A tryptophan on a loop marked the binding site on ribosome-recycling factor from Bdellovibrio bacteriovorus, the target of a 69-residue helical minibinder. Structures and outcomes alike were computed, not measured, with each edit judged by its predicted interface.

Target sequence: MAIADVKKNAQAKMEKTLNSLSEELKKVRTGRAQVSMLDGIRVNYYGTPSPLSQVASISTPDAKSFLIAPWEVAILKDIEQAIIKSELGMAPMNDGKVIRLKVPDLTEERRKDLAKQVKKIAEEARVAVRMARRDANDEVKKLQKDKAVSEDEGKKAEADIQKVTDDFIKKVDQVAEEKEKAILTI

Starting binder: MLEEIRRLLEEFKRAREALDVEEAQRANRELKRKFREYRRQNPSGDFAELEALIAEEPPYMQALVRRLQ

Predicted starting complex, target first:
């Protein structure tokens, strides 16, 4: 295994960690309207289950509201029923043309709990990034011991690996900070 | 008839992508009218050409065509 492969593999592991972090953070609700909250809703369109996004425009007129405007007004009641059955905890308000949803406010206590959860998820990601650095550095030391690379080449590789690590830690911090801000902003 | 339906399908797709609700609703109404005209012109129920035209459309559109048969 060449030094270039060691660095490439470390970066790939760190990228995978960042992607996993993003996926985990999507599961943490902010109390704000995010279109992804409605991804699981299926509307019975003339006997055929269809994703809500295929039969209606979904928008967020403000941070706490959804506006659902169907491409066909006749299915408005079917959309309403699909939302009620989804158990999202949001009561649809149907005015005959559109459906509006309001996201319930989170209590301050719940916001603090969610922010703590984000911090924990972020720390786990930082640990995984540092583990990838450790594994890569161990592989560089093995190559030096086997004389596949020089001592100078190994030191350069470890410095490069550290730089990539620092960049990914910064990315983790940024993603987590943005999520905490979204949760704690009223 | 099929060329007009193809044109309306593109209009509907562009309107949905632009989140232009009024244009999407207009295009949807026109599509439904054209589907009904197509059915009238094909009373035997052989919709093979129409079904081929909408094969890549979302299930919603395919269900609409089947309902109008």
């Amino acid at each position: 295994m060449a030094i270039a492969d060691v660095k490439k593999n470390a970066q790939a592991k760190m990228e995978k960690t960042l992607n996993s972090l993003s996926e985990e953070l999507k599961k943490v609700r902010t109390g704000r309207a995010q279109v992804s909250m409605l991804d699981g809703i299926r509307v019975n369109y003339y006997g055929t289950p269809s994703p809500l996004s295929q039969v209606a425009s979904i928008s967020t007129p403000d941070a706490k509201s959804f506006l659902i405007a169907p491409w066909e007004v006749a299915i408005l009641k079917d959309i309403e029923q699909a939302i009620i059955k989804s158990e999202l905890g949001m009561a649809p308000m149907n005015d005959g043309k559109v459906i509006r949803l309001k996201v319930p406010d989170l209590t301050e206590e719940r916001r603090k709990d969610l922010a703590k959860q984000v911090k924990k998820i972020a720390e786990e990601a930082r640990v995984a990034v540092r583990m990838a650095r450790r594994d890569a550095n161990d592989e560089v030391k093995k190559l030096q011991k086997d004389k596949a690379v020089s001592e100078d080449e190994g030191k350069k590789a470890e410095a490069d690996i550290q730089k990539v690590t620092d960049d990914f830690i910064k990315k983790v911090d940024q993603v987590a900070e943005e999520k905490e801000k979204a949760i704690l902003t009223i | 008839m099929l060329e007009e339906i193809r044109r309306l399908l593109e209009e509907f797709k562009r309107a949905r992508e632009a989140l232009d609700v009024e244009e999407a609703q207009r295009a949807n109404r026109e599509l439904k009218r054209k589907f009904r005209e197509y059915r009238r012109q094909n009373p035997s129920g052989d919709f093979a050409e129409l079904e081929a035209l909408i094969a890549e459309e979302p299930p919603y559109m395919q269900a609409l065509v089947r309902r109008l048969q």

That tryptophan, W71, was surrounded by binder residues F12 and R16 from helix 1 and A24 and Q25 from helix 2. Binder K32 formed a salt bridge with target E72, while helix 4 lay against the target's Y45 and Y46. Each design was made from the best one so far, called the parent, and compared with it.

The first edit, Y60H, replaced a helix 4 tyrosine that rested on target Y45 and V55. Predicted binding was weaker. No reliable binding arrangement emerged, perhaps because the smaller, more polar imidazole was a poor partner for these largely nonpolar side chains.

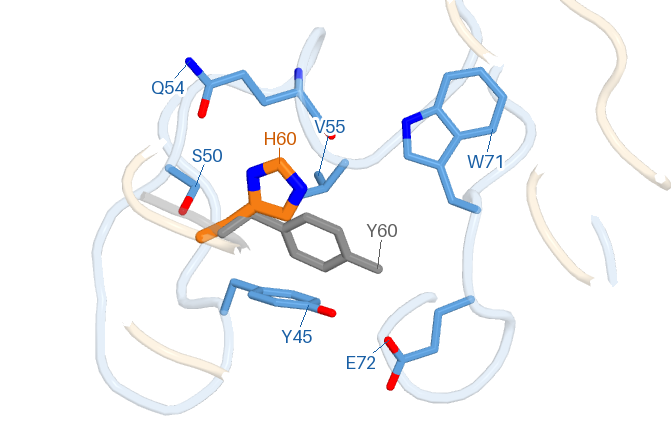
Y60H near target Y45, Q54 and V55, with the old side chain gray, the new one orange and target residues blue. Only one of the repeated predictions is pictured each time, with dashes for its possible hydrogen bonds; the text goes by what most predictions agree on, which may be fewer bonds.

In helix 2, V21L lengthened a side chain that touched target A69. This edit was predicted to destabilize the complex, and the binder's placement became uncertain. Leucine may have needed more room than the surface around A69 offered.

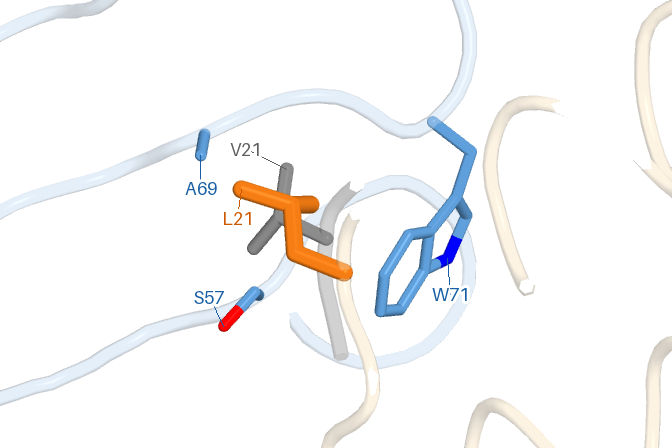
V21L beside target S57, A69 and W71.

Q25V replaced the glutamine that leaned on target W71 and hydrogen-bonded to the backbone of target P70. Computed binding went down, with no dependable model of the complex. A valine side chain cannot form that hydrogen bond, which was a plausible cause.

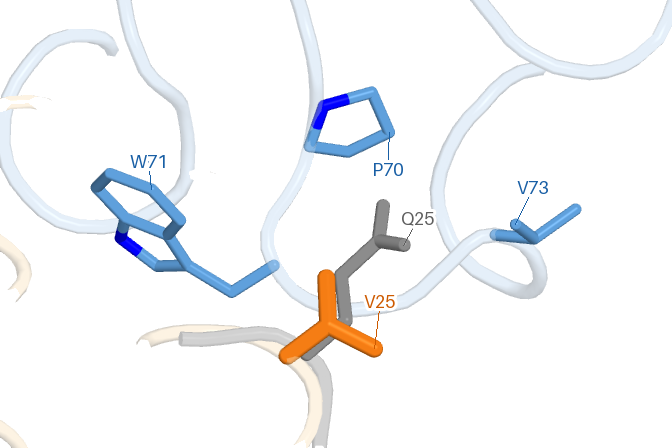
Q25V with target P70, W71 and V73.

Y60F removed only the hydroxyl from the binder ring lying against target Y45 and V55. The design came out ahead in the prediction and became the parent. F60 kept both contacts and added target Q54; elsewhere, binder L19 met target S57 and binder K32 hydrogen-bonded to target Y46. The less polar ring may have let the binder settle differently.

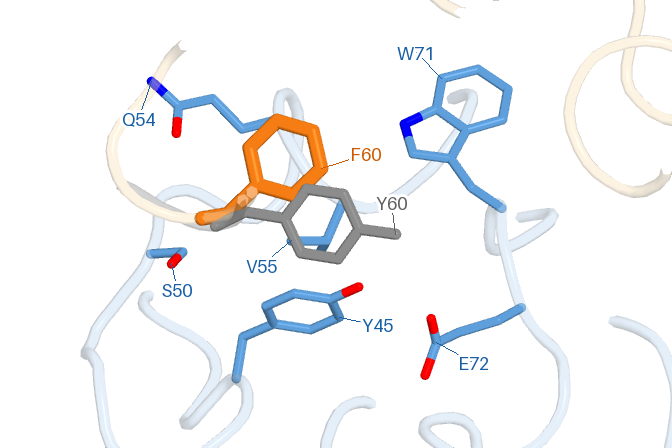
Y60F among target Y45, Q54 and V55.

R16Y put an aromatic ring in place of the helix 1 arginine that flanked target W71. Predicted binding was far weaker, and the binder could not be placed with confidence. A rigid ring probably could not follow the indole surface as the flexible arginine had.

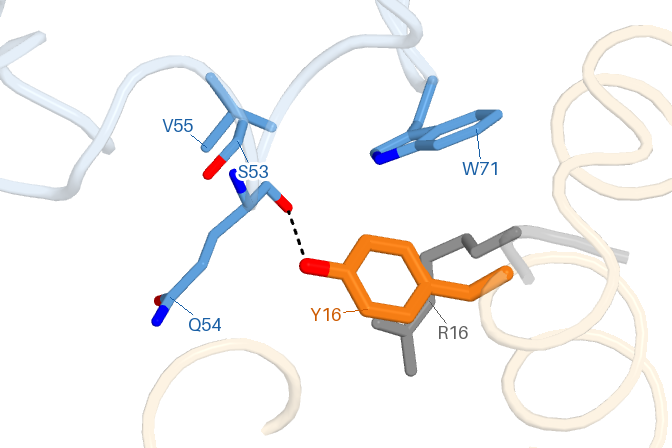
R16Y near target Q54, V55 and W71.

Binder A63, in helix 4, only grazed target Y45, Y46 and T48 before the edit A63K. Computed binding went down sharply. The lysine reached Y46 and T48, but binder L19 lost target S57 and binder F60 lost target V55, suggesting that the added bulk displaced existing packing.

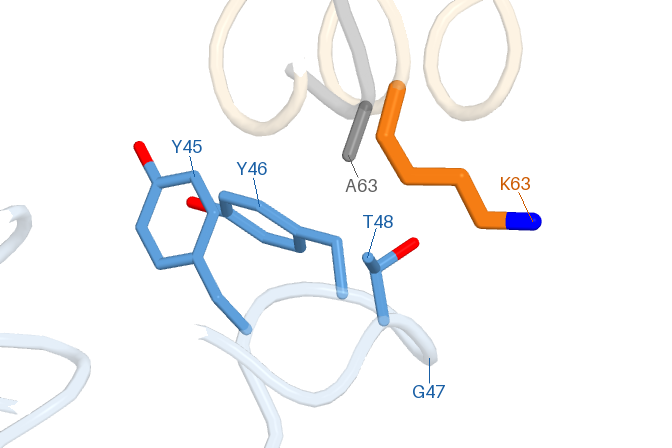
A63K facing target Y45, Y46 and T48.

The next design combined Q25H, at the glutamine contacting target P70 and W71, with F60I, at the ring against target Y45, Q54 and V55. Together they were predicted to destabilize the complex greatly, leaving no trustworthy arrangement. Loss of the backbone hydrogen bond or of the aromatic packing could have been responsible, but the effects could not be separated.

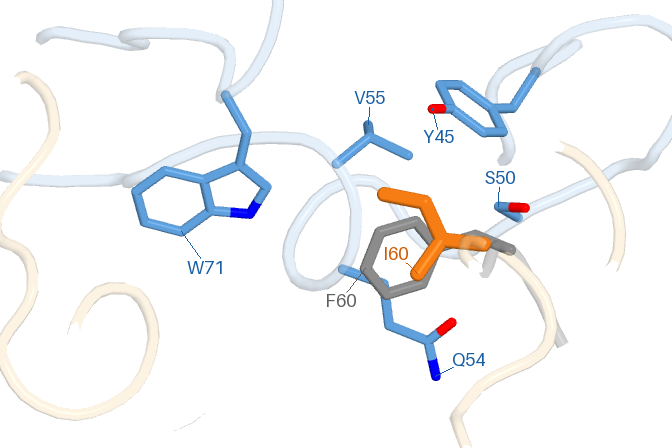
F60I, one of the paired edits, near target Y45, Q54 and V55.

P58T changed a binder loop proline that lightly brushed target Q54. The design came out far behind in the prediction. Threonine made equally little contact, while binder L19 and L64 lost their packing against target S57 and Y46, respectively. Proline's constrained backbone may have helped position the nearby helix 4.

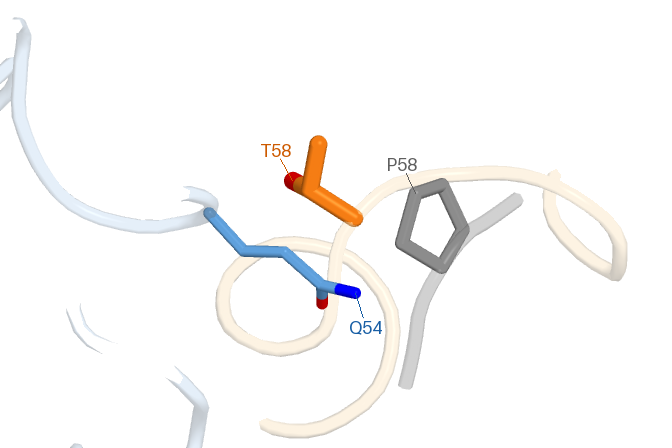
P58T beside target Q54.

N28H enlarged a helix 2 residue that made only glancing contact with target Y45, W71 and E72. The edit was predicted to boost binding and was carried forward with Y60F. Histidine hydrogen-bonded to Y45 and E72 and lay against W71 and E72, while binder L68 gained contact with target Y46. A ring able to donate and accept hydrogen bonds seemed well suited to this junction of aromatic and acidic residues.

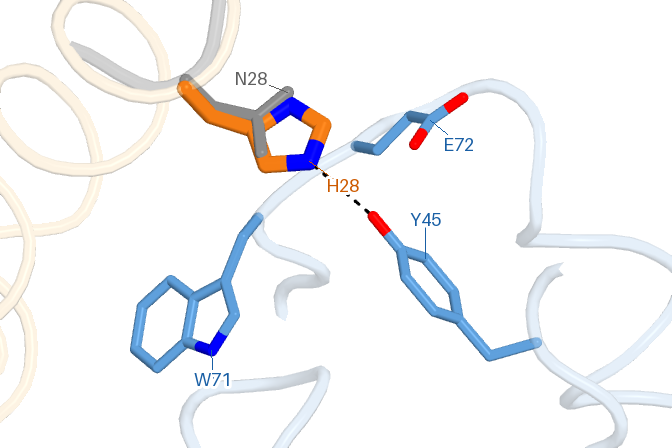
N28H among target Y45, W71 and E72.

H28S and F60I together replaced that bridging histidine and the phenylalanine touching target Y45, Q54 and V55. Predicted binding was much weaker, and the modelled placement was unreliable. Losing two rings around Y45 was a likely cause, although neither edit was tested alone.

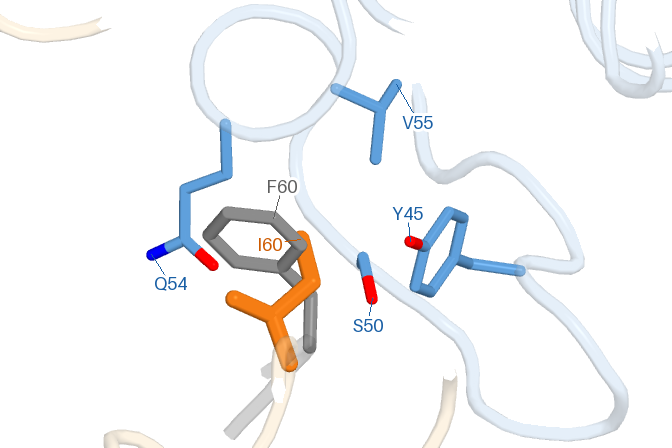
F60I, made alongside H28S, with target Y45, Q54 and V55.

F60G stripped away the whole side chain that met target Y45, Q54 and V55. It was predicted to diminish binding severely. Glycine scarcely reached target Y45, S50 and Q54, and new packing between binder P58 and Q54 apparently could not replace the missing aromatic surface. Glycine may also have loosened the helix.

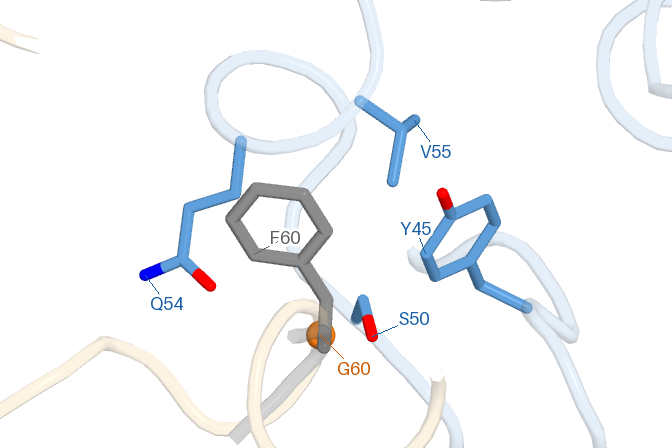
F60G opposite target Y45, S50, Q54 and V55.

L64M exchanged a helix 4 leucine, which in this parent rested on target Y46, for unbranched methionine. Computed binding fell steeply. Methionine touched both target Y45 and Y46, and binder V21 gained target W71. However, binder H28 lost its hydrogen bond to Y45, and binder K32 lost both its hydrogen bond to Y46 and its salt bridge with target E72. These polar losses probably outweighed the added packing.

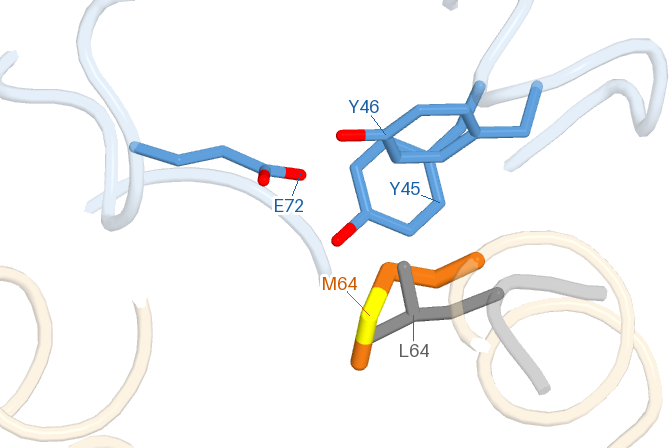
L64M near target Y45, Y46 and E72.

R16Q placed a shorter, neutral side chain where the binder's arginine lay along target W71. The design came out behind in the prediction. Glutamine still touched W71, but binder H28 lost its hydrogen bond to target E72. Arginine's reach, or the attraction between its positive charge and the indole, may have mattered.

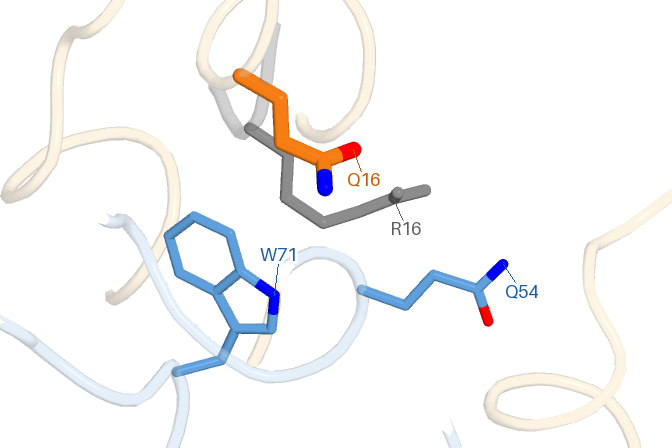
R16Q beside target Q54 and W71.

F60Y and L64M were then combined, changing the ring against target Y45, Q54 and V55 and the leucine against target Y46. The pair was predicted to stabilize the complex, and this design became the parent. Y60 lay on Y45 and M64 on Y46, while binder P58 gained target Q54. Binder H28 lost its hydrogen bond to target E72 and binder L68 its packing on Y46, but the polar links lost with L64M alone survived. Positions 60 and 64 thus appeared coupled: phenylalanine had been favored beside leucine, before N28H, whereas tyrosine was favored beside methionine. The contacts did not fully explain the gain.

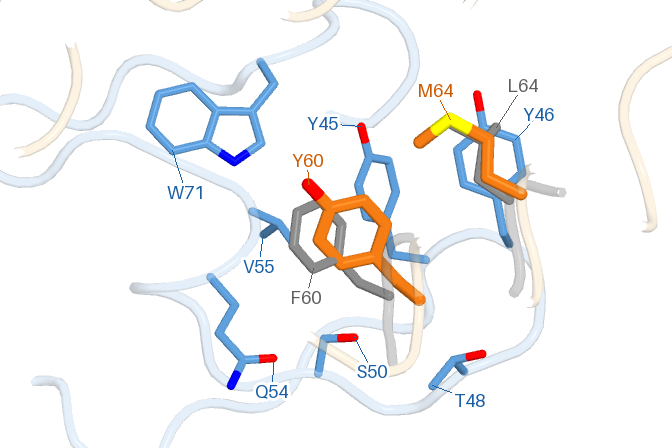
F60Y and L64M with target Y45, Y46, Q54 and V55.

M64G removed the binder side chain now covering target Y46. Predicted binding was far weaker, with no well-defined complex. Glycine presumably left a gap against the tyrosine and made helix 4 less stable.

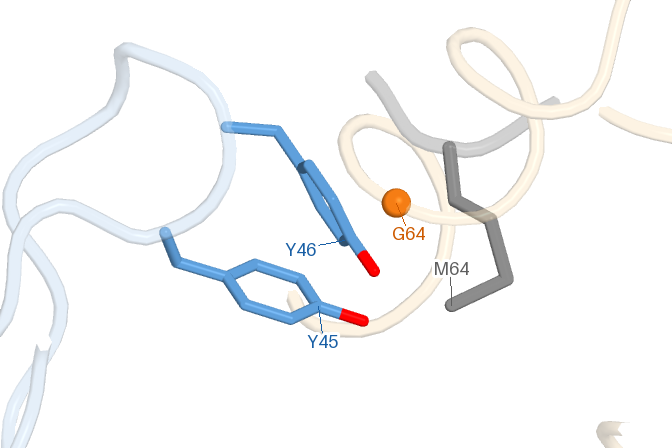
M64G facing target Y45 and Y46.

M64R and L68Y replaced the methionine on target Y46 and a binder loop leucine that only skimmed the same ring. Computed binding dropped greatly, and the binder's position was left in doubt. Either the charge at 64 or the bulk at 68 may have been hard to accommodate.

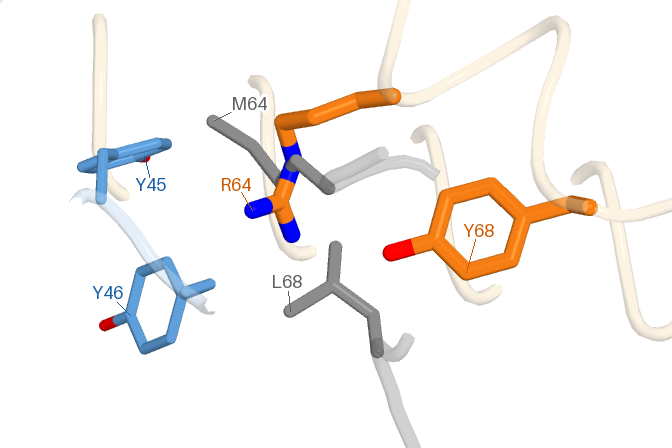
M64R and L68Y near target Y45 and Y46.

The best design overall was the one produced by F60Y with L64M. Because position 60 had returned to tyrosine, it differed from the start only by N28H and L64M. Its interface was confidently modelled, and its predicted binding was far stronger than that of the start.

Final binder: MLEEIRRLLEEFKRAREALDVEEAQRAHRELKRKFREYRRQNPSGDFAELEALIAEEPPYMQAMVRRLQ

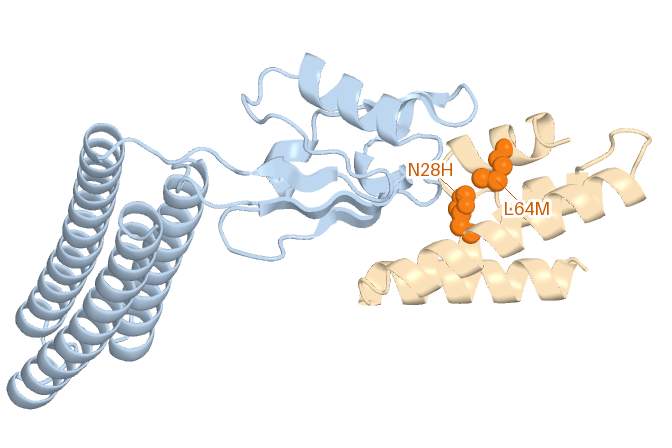
The whole final complex, with the target pale blue, the binder pale orange and side chains that differ from the start as orange spheres.

The predictions favored a binder that enclosed target W71 while covering target Y45 and Y46. Binder F12, R16, A24 and Q25 surrounded the tryptophan, with arginine preferred at 16, glutamine at 25 bonding to the target backbone, and a compact valine at 21 against target A69. Histidine at binder position 28 linked W71 to Y45, and binder K32 joined target E72 to Y46. The two tyrosines were best served by a six-membered aromatic ring at binder position 60 and a matching nonpolar chain at 64, most favorably tyrosine with methionine, supported by binder R67 against Y46.

The predictions disfavored glycine at binder positions 60 and 64, histidine at 60, longer side chains such as leucine at 21 or lysine at 63, and threonine in place of the loop proline at 58. They also disfavored extra packing that came at the expense of the polar links from binder H28 and K32 together.